Mutating a minibinder against a YdhG-like protein

A lone phenylalanine sits among valine, methionine and leucines on a glutamate-rich helical face of the target, a YdhG-like domain-containing protein from Campylobacterota. A 64-residue minibinder is modelled against this face and a neighboring loop. Nothing here rests on binding measurements: every structure and every effect is predicted.

Target sequence: MQYDLDMKGEFSDIFKKIRDILLSYPEIKELKNAKQTSYSDKYGVIIMMRPKGKHYVLAFGKGYKLADKYPVLGGSGKIVRHLYFKSADEVDEQLIRELIEESFVLGMEAYELKKLRCSLKVNYLKS

Starting binder: DDSEEVARELRRRLEELPDPNPEVGRARRRFFRFYLRRRREGRGSRALASAVFRAARAFAEEAQ

Structure prediction before any mutation:
């Protein structure tokens, strides 16, 4: 598992620091696979962590919705945006917490909008 | 404290949004309760309140 490598690897201080922030939120579940360690709430994946080249990467699953407010987020994909770290001193806890909490709100927003749209369809069909 | 003032301001702004049906009212209460839970945990930041307001506004606009 990538988790086991990151706990002992060259980026372990970065991984542990960000992991401690993430796990301070009781709604976050940690999921492990061979490629990365993922963090989800009940609405889906928020953050994925892995090394890439000479950096440790924090990928945001709703990054495209965060990018306008947080231009520090990198990446040109349709959905995911990234933060890159070379050292633990670069980890801005306030910024990371804001991005996590914004991601919670984005998940809840999407869920409520889906429910509303289903309700509007039912009312339209009744007419 | 600052988070109590933030909570009062958020509540006031949420009440100013259009409320065209009961689903909007229920969703606004869920968004506000989410903020209040974070506030009780010592995490009632202005950034979170802003995000909650944006989500509630998007919901109210969709419901119109």
């Amino acid at each position: 598992m990538q988790y086991d490598l990151d706990m002992k690897g060259e980026f372990s201080d970065i991984f542990k620091k960000i992991r401690d922030i993430l796990l301070s939120y009781p709604e976050i579940k940690e999921l492990k696979n061979a490629k990365q360690t993922s963090y989800s709430d009940k609405y889906g994946v928020i953050i994925m962590m892995r090394p890439k080249g000479k950096h440790y990467v924090l990928a945001f699953g709703k990054g495209y919705k965060l990018a306008d407010k947080y231009p520090v987020l990198g990446g040109s994909g349709k959905i995911v945006r990234h933060l890159y770290f070379k050292s633990a001193d670069e980890v801005d806890e306030q910024l990371i917490r804001e991005l996590i909490e914004e991601s919670f709100v984005l998940g809840m927003e999407a869920y409520e909008l889906k429910k509303l749209r289903c309700s509007l369809k039912v009312n339209y069909l009744k007419s | 404290d600052d988070s109590e003032e933030v909570a009062r301001e958020l509540r006031r702004r949420l009440e100013e949004l259009p409320d065209p049906n009961p689903e909007v009212g229920r969703a606004r209460r869920r968004f506000f309760r989410f903020y209040l839970r974070r506030r009780r945990e010592g995490r009632g930041s202005r950034a979170l309140a802003s995000a909650v307001f944006r989500a509630a506004r998007a919901f109210a606009e969709e419901a119109q």

The binder presents its second and third helices and the loop between them. All mutations are in the binder, and each variant is compared with the parent, the best design so far.

If S50Y+V52L went into the binder, would the complex be more or less stable? Much less stable, by prediction. In the third helix, S50 only grazes the target's K69 and V52 its V105. The variant has no dependable binding pose. Both side chains grow, so crowding is possible, but neither mutation can be blamed individually.

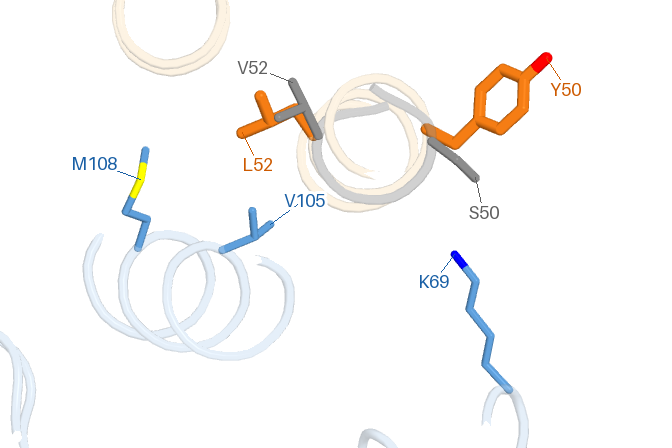
S50Y+V52L near target K69, V105 and M108, with old side chains gray, new ones orange and target residues blue. Throughout, dashed lines are the polar contacts of just the one model drawn; the text counts only contacts that most of the models share.

Would the A55P variant be a stronger or a weaker candidate for binding? Far weaker, the model suggests. A55 rests against target E109, and with proline there the binder cannot be placed reliably. Proline lacks the backbone NH needed for helical hydrogen bonding, so it probably distorts the third helix.

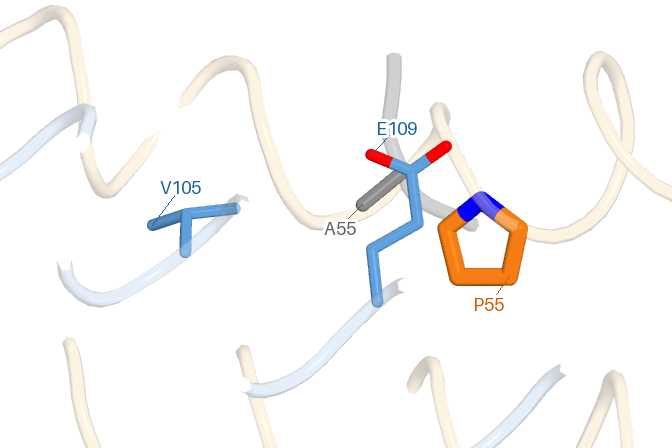
A55P laid onto the parent's pose, with target V105 and E109.

How would E62S change the binder's engagement with the target? It is predicted to weaken engagement. Near the end of the third helix, E62 lies against target L113 and L116 and forms a salt bridge with R117. Serine merely brushes L113. Glutamate seems to do two jobs, covering leucines with its carbon stem and pairing its tip with arginine.

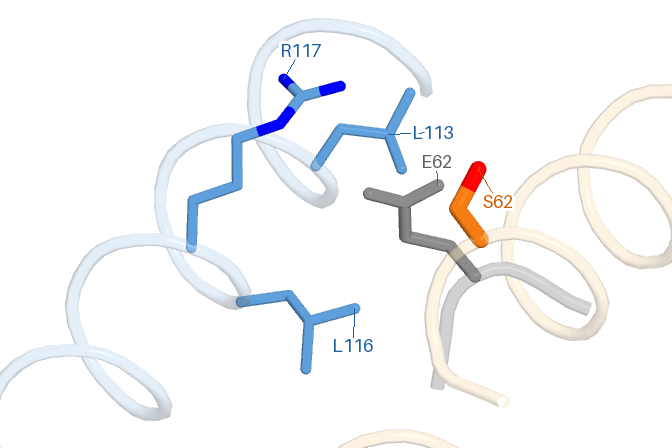
E62S with target L113, L116 and R117.

After R38M, how well does this binder bind? Better than before, in the prediction. R38, in the second helix, touches target Y25 and F104 and pairs with E27. Methionine retains both aromatic contacts and adds packing against E101, while binder R37 takes over the E27 salt bridge. A flexible, nonpolar side chain apparently suits these rings, even though binder E23 loses its hydrogen bond to target S119. R38M enters the parent.

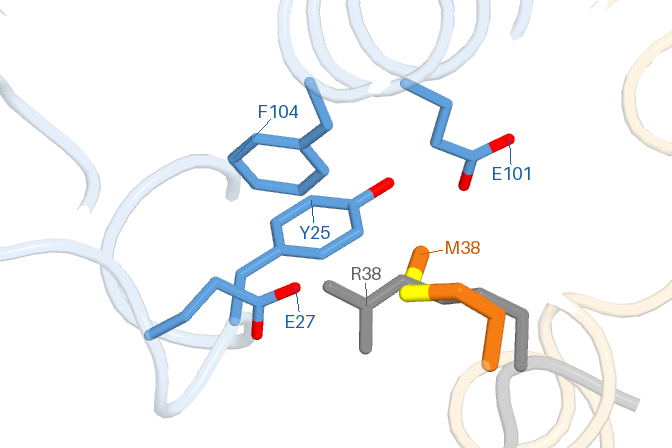
R38M with target Y25, E27, E101 and F104.

If R37Q went in, would the complex be more or less stable? Its computed stability falls sharply. The salt bridge from this second-helix position to target E27 becomes a neutral hydrogen bond, and neighboring M38 comes away from target E101 and F104. The charge pair may be helping to seat this end of the helix.

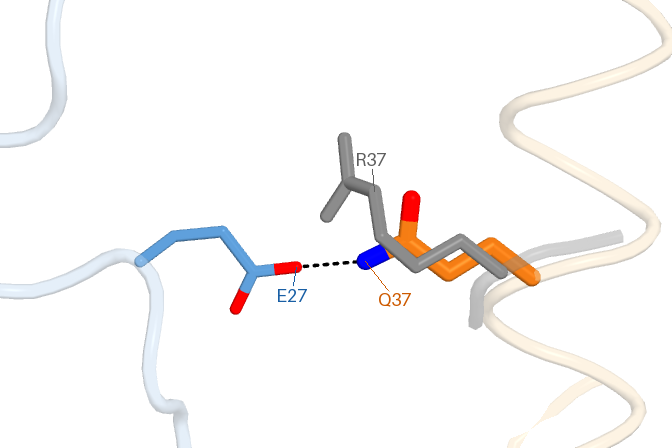
R37Q with target E27.

Would A27I make a stronger or a weaker candidate? Neither; its predicted binding is about the same. In the second helix, isoleucine turns alanine's glancing touch on target E112 into packing, and binder E23 and V24 reach L116. However, binder R54 loses its salt bridge to E102, and A63 leaves L116. Gains and losses appear to cancel, and the parent keeps alanine.

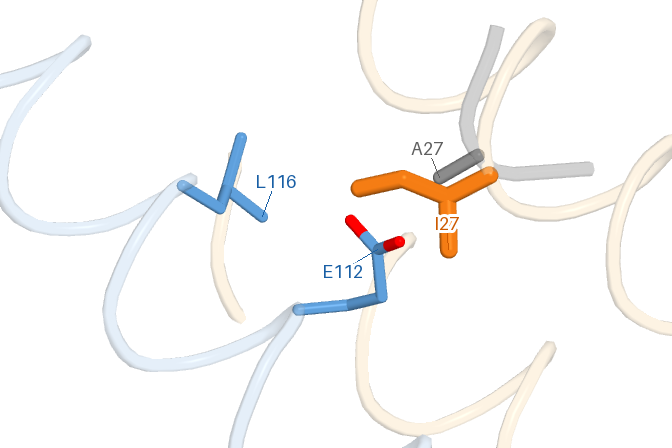
A27I with target E112 and L116.

How would F34Q change engagement? In the model, it greatly weakens engagement. From the second helix, F34 covers the nonpolar patch of target F104, V105 and M108. With glutamine, no convincing complex emerges, plausibly because a polar amide is a poor replacement for a broad hydrophobic ring.

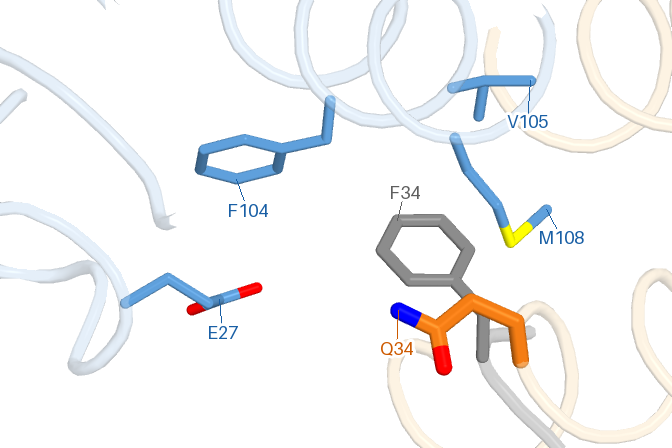
F34Q with target E27, F104, V105 and M108.

After L48R, how well does the binder bind? It is expected to bind far less well. L48, early in the third helix, makes only faint contact with target E101 and V105, yet arginine leaves the binding pose uncertain. Those contacts hardly explain so large a loss; leucine may be supporting the binder's own fold.

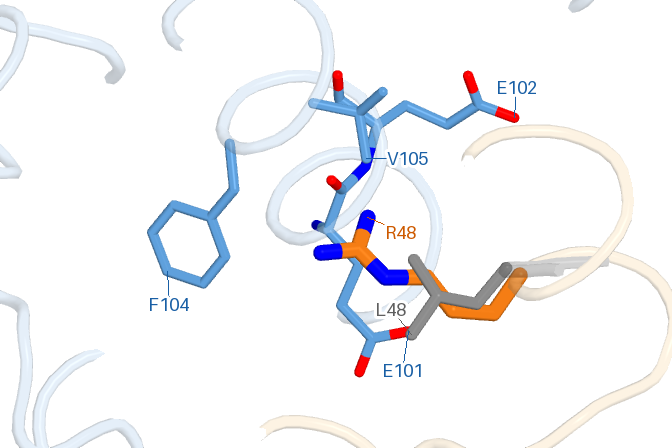
L48R laid onto the parent's pose, with target E101, E102, F104 and V105.

With R43E, would the complex be more or less stable? The prediction is much less stable. R43, in the connecting loop, lies against target Y25, R97 and E101. Reversing its charge might seem to relieve repulsion from R97, but no trustworthy pose results. Glutamate would also sit near E101, and the generally acidic surroundings may count for more than one arginine.

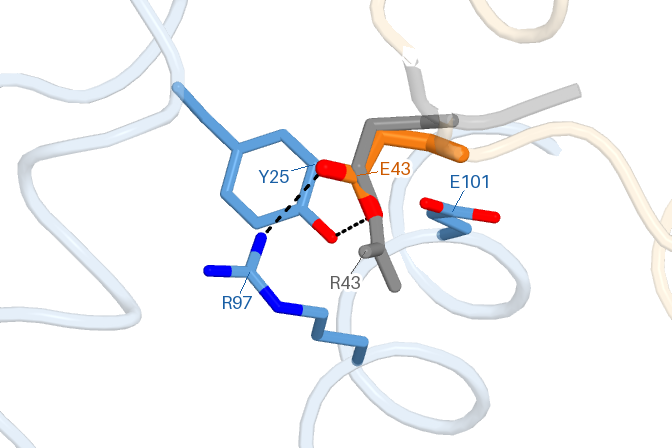
R43E with target Y25, R97 and E101.

Would E62D be a stronger or a weaker candidate? Far weaker, as modelled. Aspartate keeps the charge and touches target L113, but loses L116 and the R117 salt bridge. Farther away, binder F34 loses V105, and M38 and R43 lose E101, although A27 gains E112. One methylene shorter, the acid apparently lacks the necessary reach. Why it fares worse than serine is uncertain.

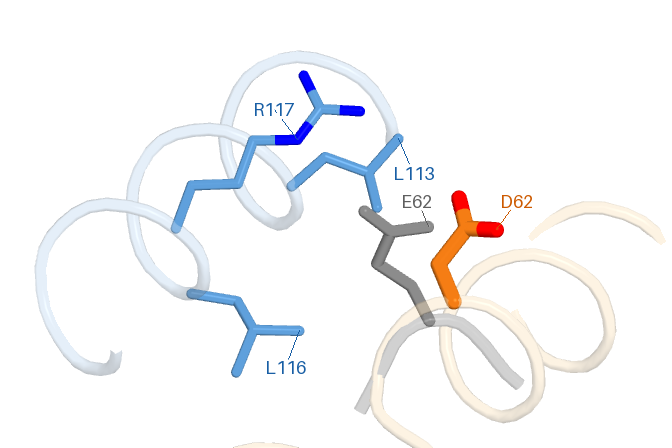
E62D with target L113, L116 and R117.

How would A63R change engagement? It severely weakens the computed engagement. A63, at the end of the third helix, sits against target L116, and the arginine variant has no well-defined pose. A long, charged side chain may fit poorly against this leucine, especially with the target's R117 nearby.

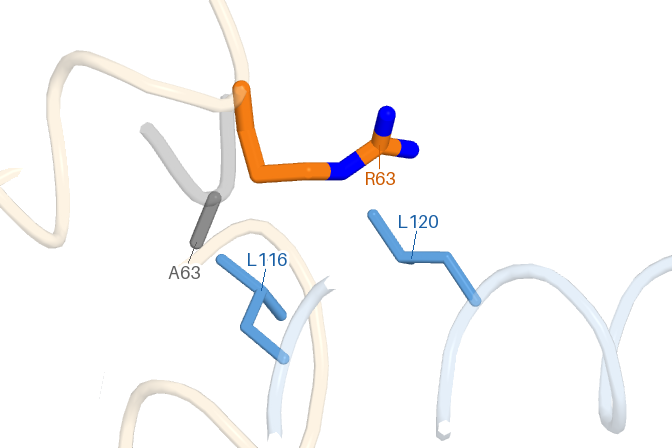
A63R with target L116 and L120.

After F34Y+E62V, how well does the binder bind? Less well, by prediction. Tyrosine keeps target F104 and M108 and hydrogen-bonds to E27, but gives up V105. Valine touches L113 and R117, without the salt bridge or the L116 contact. Binder M38 also loses E101 and F104, while F31, A47 and F59 gain packing. The decline fits the other mutations at position 62, but the two effects cannot be separated.

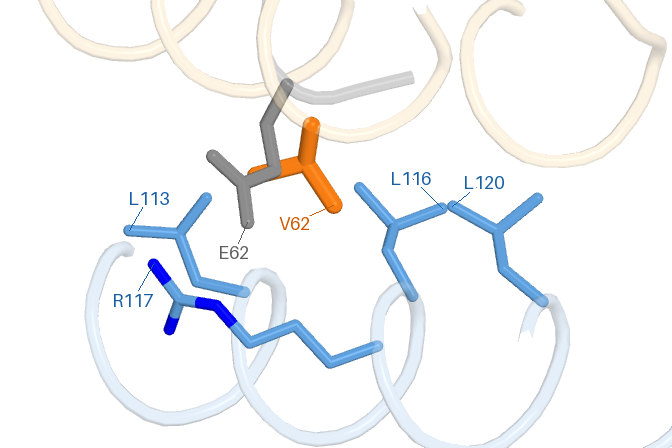
E62V, from the F34Y+E62V variant, with target L113, L116, R117 and L120.

If F59K+A63I went in, would the complex be more or less stable? It is predicted to be far less stable. In the third helix, F59 lies across target E112, L113 and L116, and A63 shares L116. The variant yields no credible pose. Charge against the leucines or extra bulk at position 63 could be responsible, and this pairing cannot distinguish them.

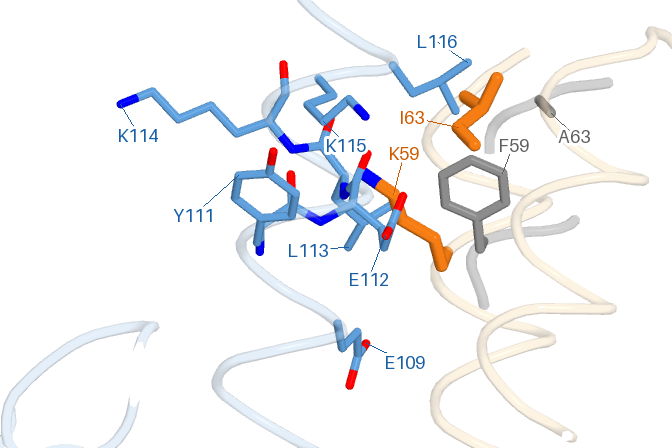
F59K+A63I laid onto the parent's pose, with target residues including E112, L113 and L116.

Would F59I be a stronger or a weaker candidate? Much stronger, the model indicates. Isoleucine stays on target E112 and L113 but no longer reaches L116. Binder A27 now packs against E112, while R43 loses E101, and binder E23 and R26 approach the like charges of E112 and K115. These contacts do not readily explain such a gain; perhaps a smaller hydrophobic side chain lets the helices settle better. F59I joins R38M in the parent.

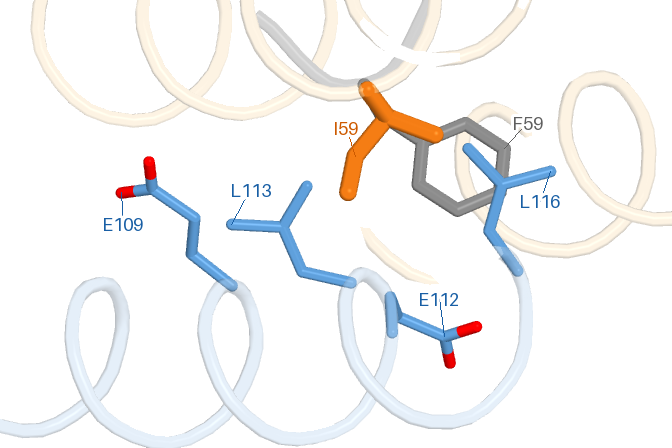
F59I with target E109, E112, L113 and L116.

How would L48Q change engagement? Predicted engagement weakens greatly. Glutamine packs against target E101, which leucine only skims, but the slight V105 contact goes, and binder R43 loses a hydrogen bond that it makes to target S24 in this parent. Together with L48R, this suggests that position 48 needs hydrophobic character, possibly to organize the helices and their connecting loop.

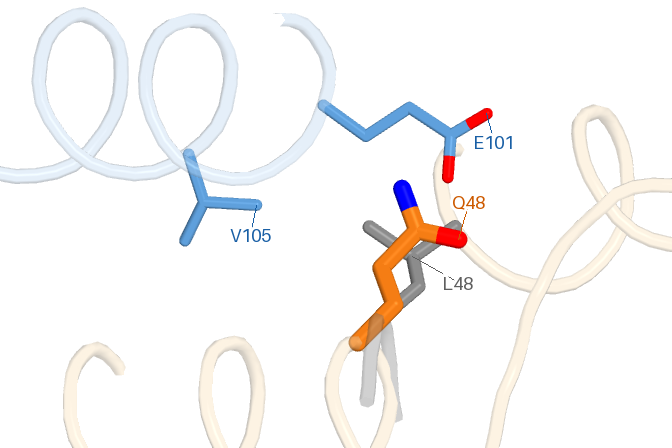
L48Q with target E101 and V105.

After F34N, how well does the binder bind? Far less well, according to the model. Asparagine retains target M108 but loses F104 and V105, and binder M38 slips off Y25. R43 forms salt bridges with target E27 and E101, while binder E41 comes unfavorably close to E27. As with F34Q, the likely problem is poor coverage of the nonpolar patch, which the new charge pairs do not make up for.

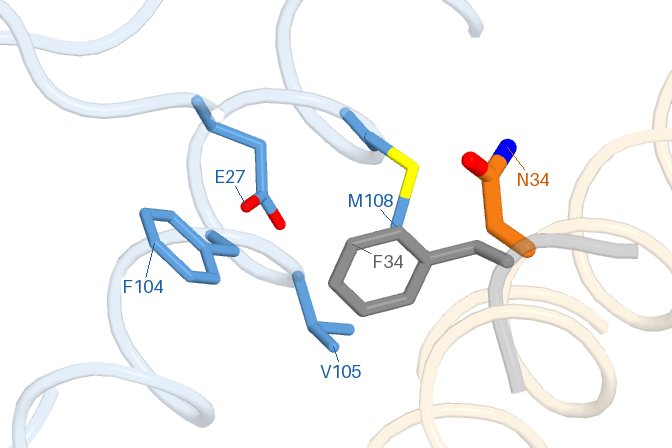
F34N with target E27, F104, V105 and M108.

If N21V went in, would the complex be more or less stable? About equally stable, as computed. N21, in the loop before the second helix, just brushes target L116 and L120; valine brushes only L116. Binder E23 regains its hydrogen bond to S119 and moves away from E112, with no clear benefit. The position seems peripheral, and the parent keeps asparagine.

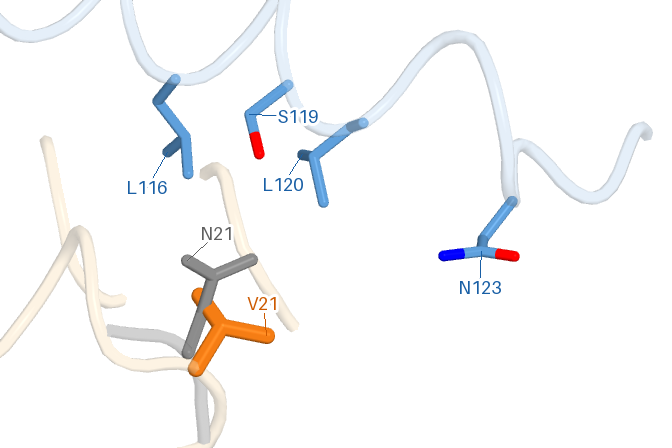
N21V with target L116, S119, L120 and N123.

Would E41R+R43Q be a stronger or a weaker candidate? Stronger, by prediction. E41, at the end of the second helix, has no consistent target contact, whereas arginine lies against target P26 and pairs with E27. Q43 preserves the contacts with S24 and Y25, adds a hydrogen bond to the S24 backbone, and removes the like charge beside R97. The backbone of binder G44 gains a hydrogen bond to E101, while R37 gives up E27 and F34 loses V105. Better charge matching may explain the gain, though neither mutation can claim it alone. Both are kept.

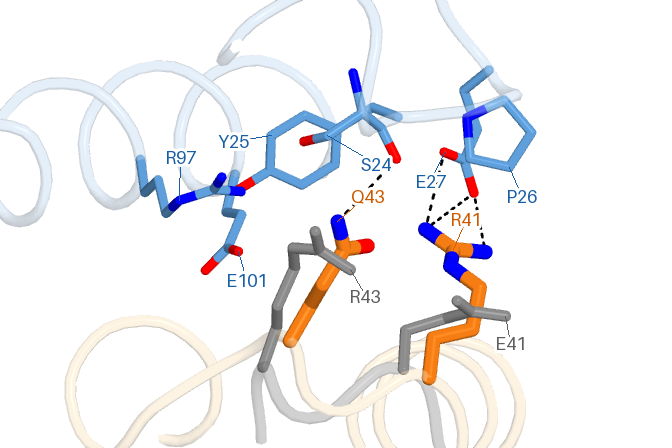
E41R+R43Q with target S24, Y25, P26, E27, R97 and E101.

The best design overall is R38M+E41R+R43Q+F59I. It is predicted to bind far better than the starting binder, with a confidently modelled interface.

Final binder: DDSEEVARELRRRLEELPDPNPEVGRARRRFFRFYLRMRRRGQGSRALASAVFRAARAIAEEAQ

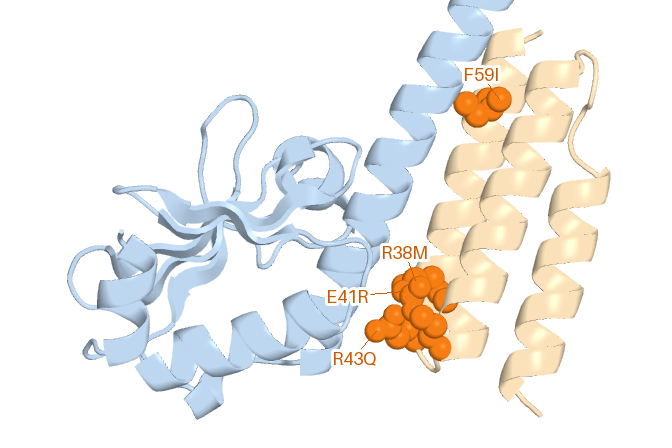
The final complex, with the target pale blue, the binder pale orange and side chains that differ from the start as orange spheres.

For this target, the predictions favor a hydrophobic center with well-placed polar edges. Binder position 34 wants a nonpolar ring over target F104 and M108, position 38 suits methionine beside Y25, and position 59 prefers isoleucine to phenylalanine against E112 and L113. F31 also covers the center, though it is never varied.

At one edge, the models favor glutamate at binder position 62, long enough to cover target L113 and L116 and pair with R117. At the other, they favor an arginine facing target E27, supplied by position 37 or, in combination with glutamine at 43, by position 41. They disfavor polar amides at 34, an acid at 43, polar replacements for L48, proline at 55, arginine at 63 and joint enlargement of 50 and 52. Extra hydrophobic character at 21 or 27 brings no predicted benefit.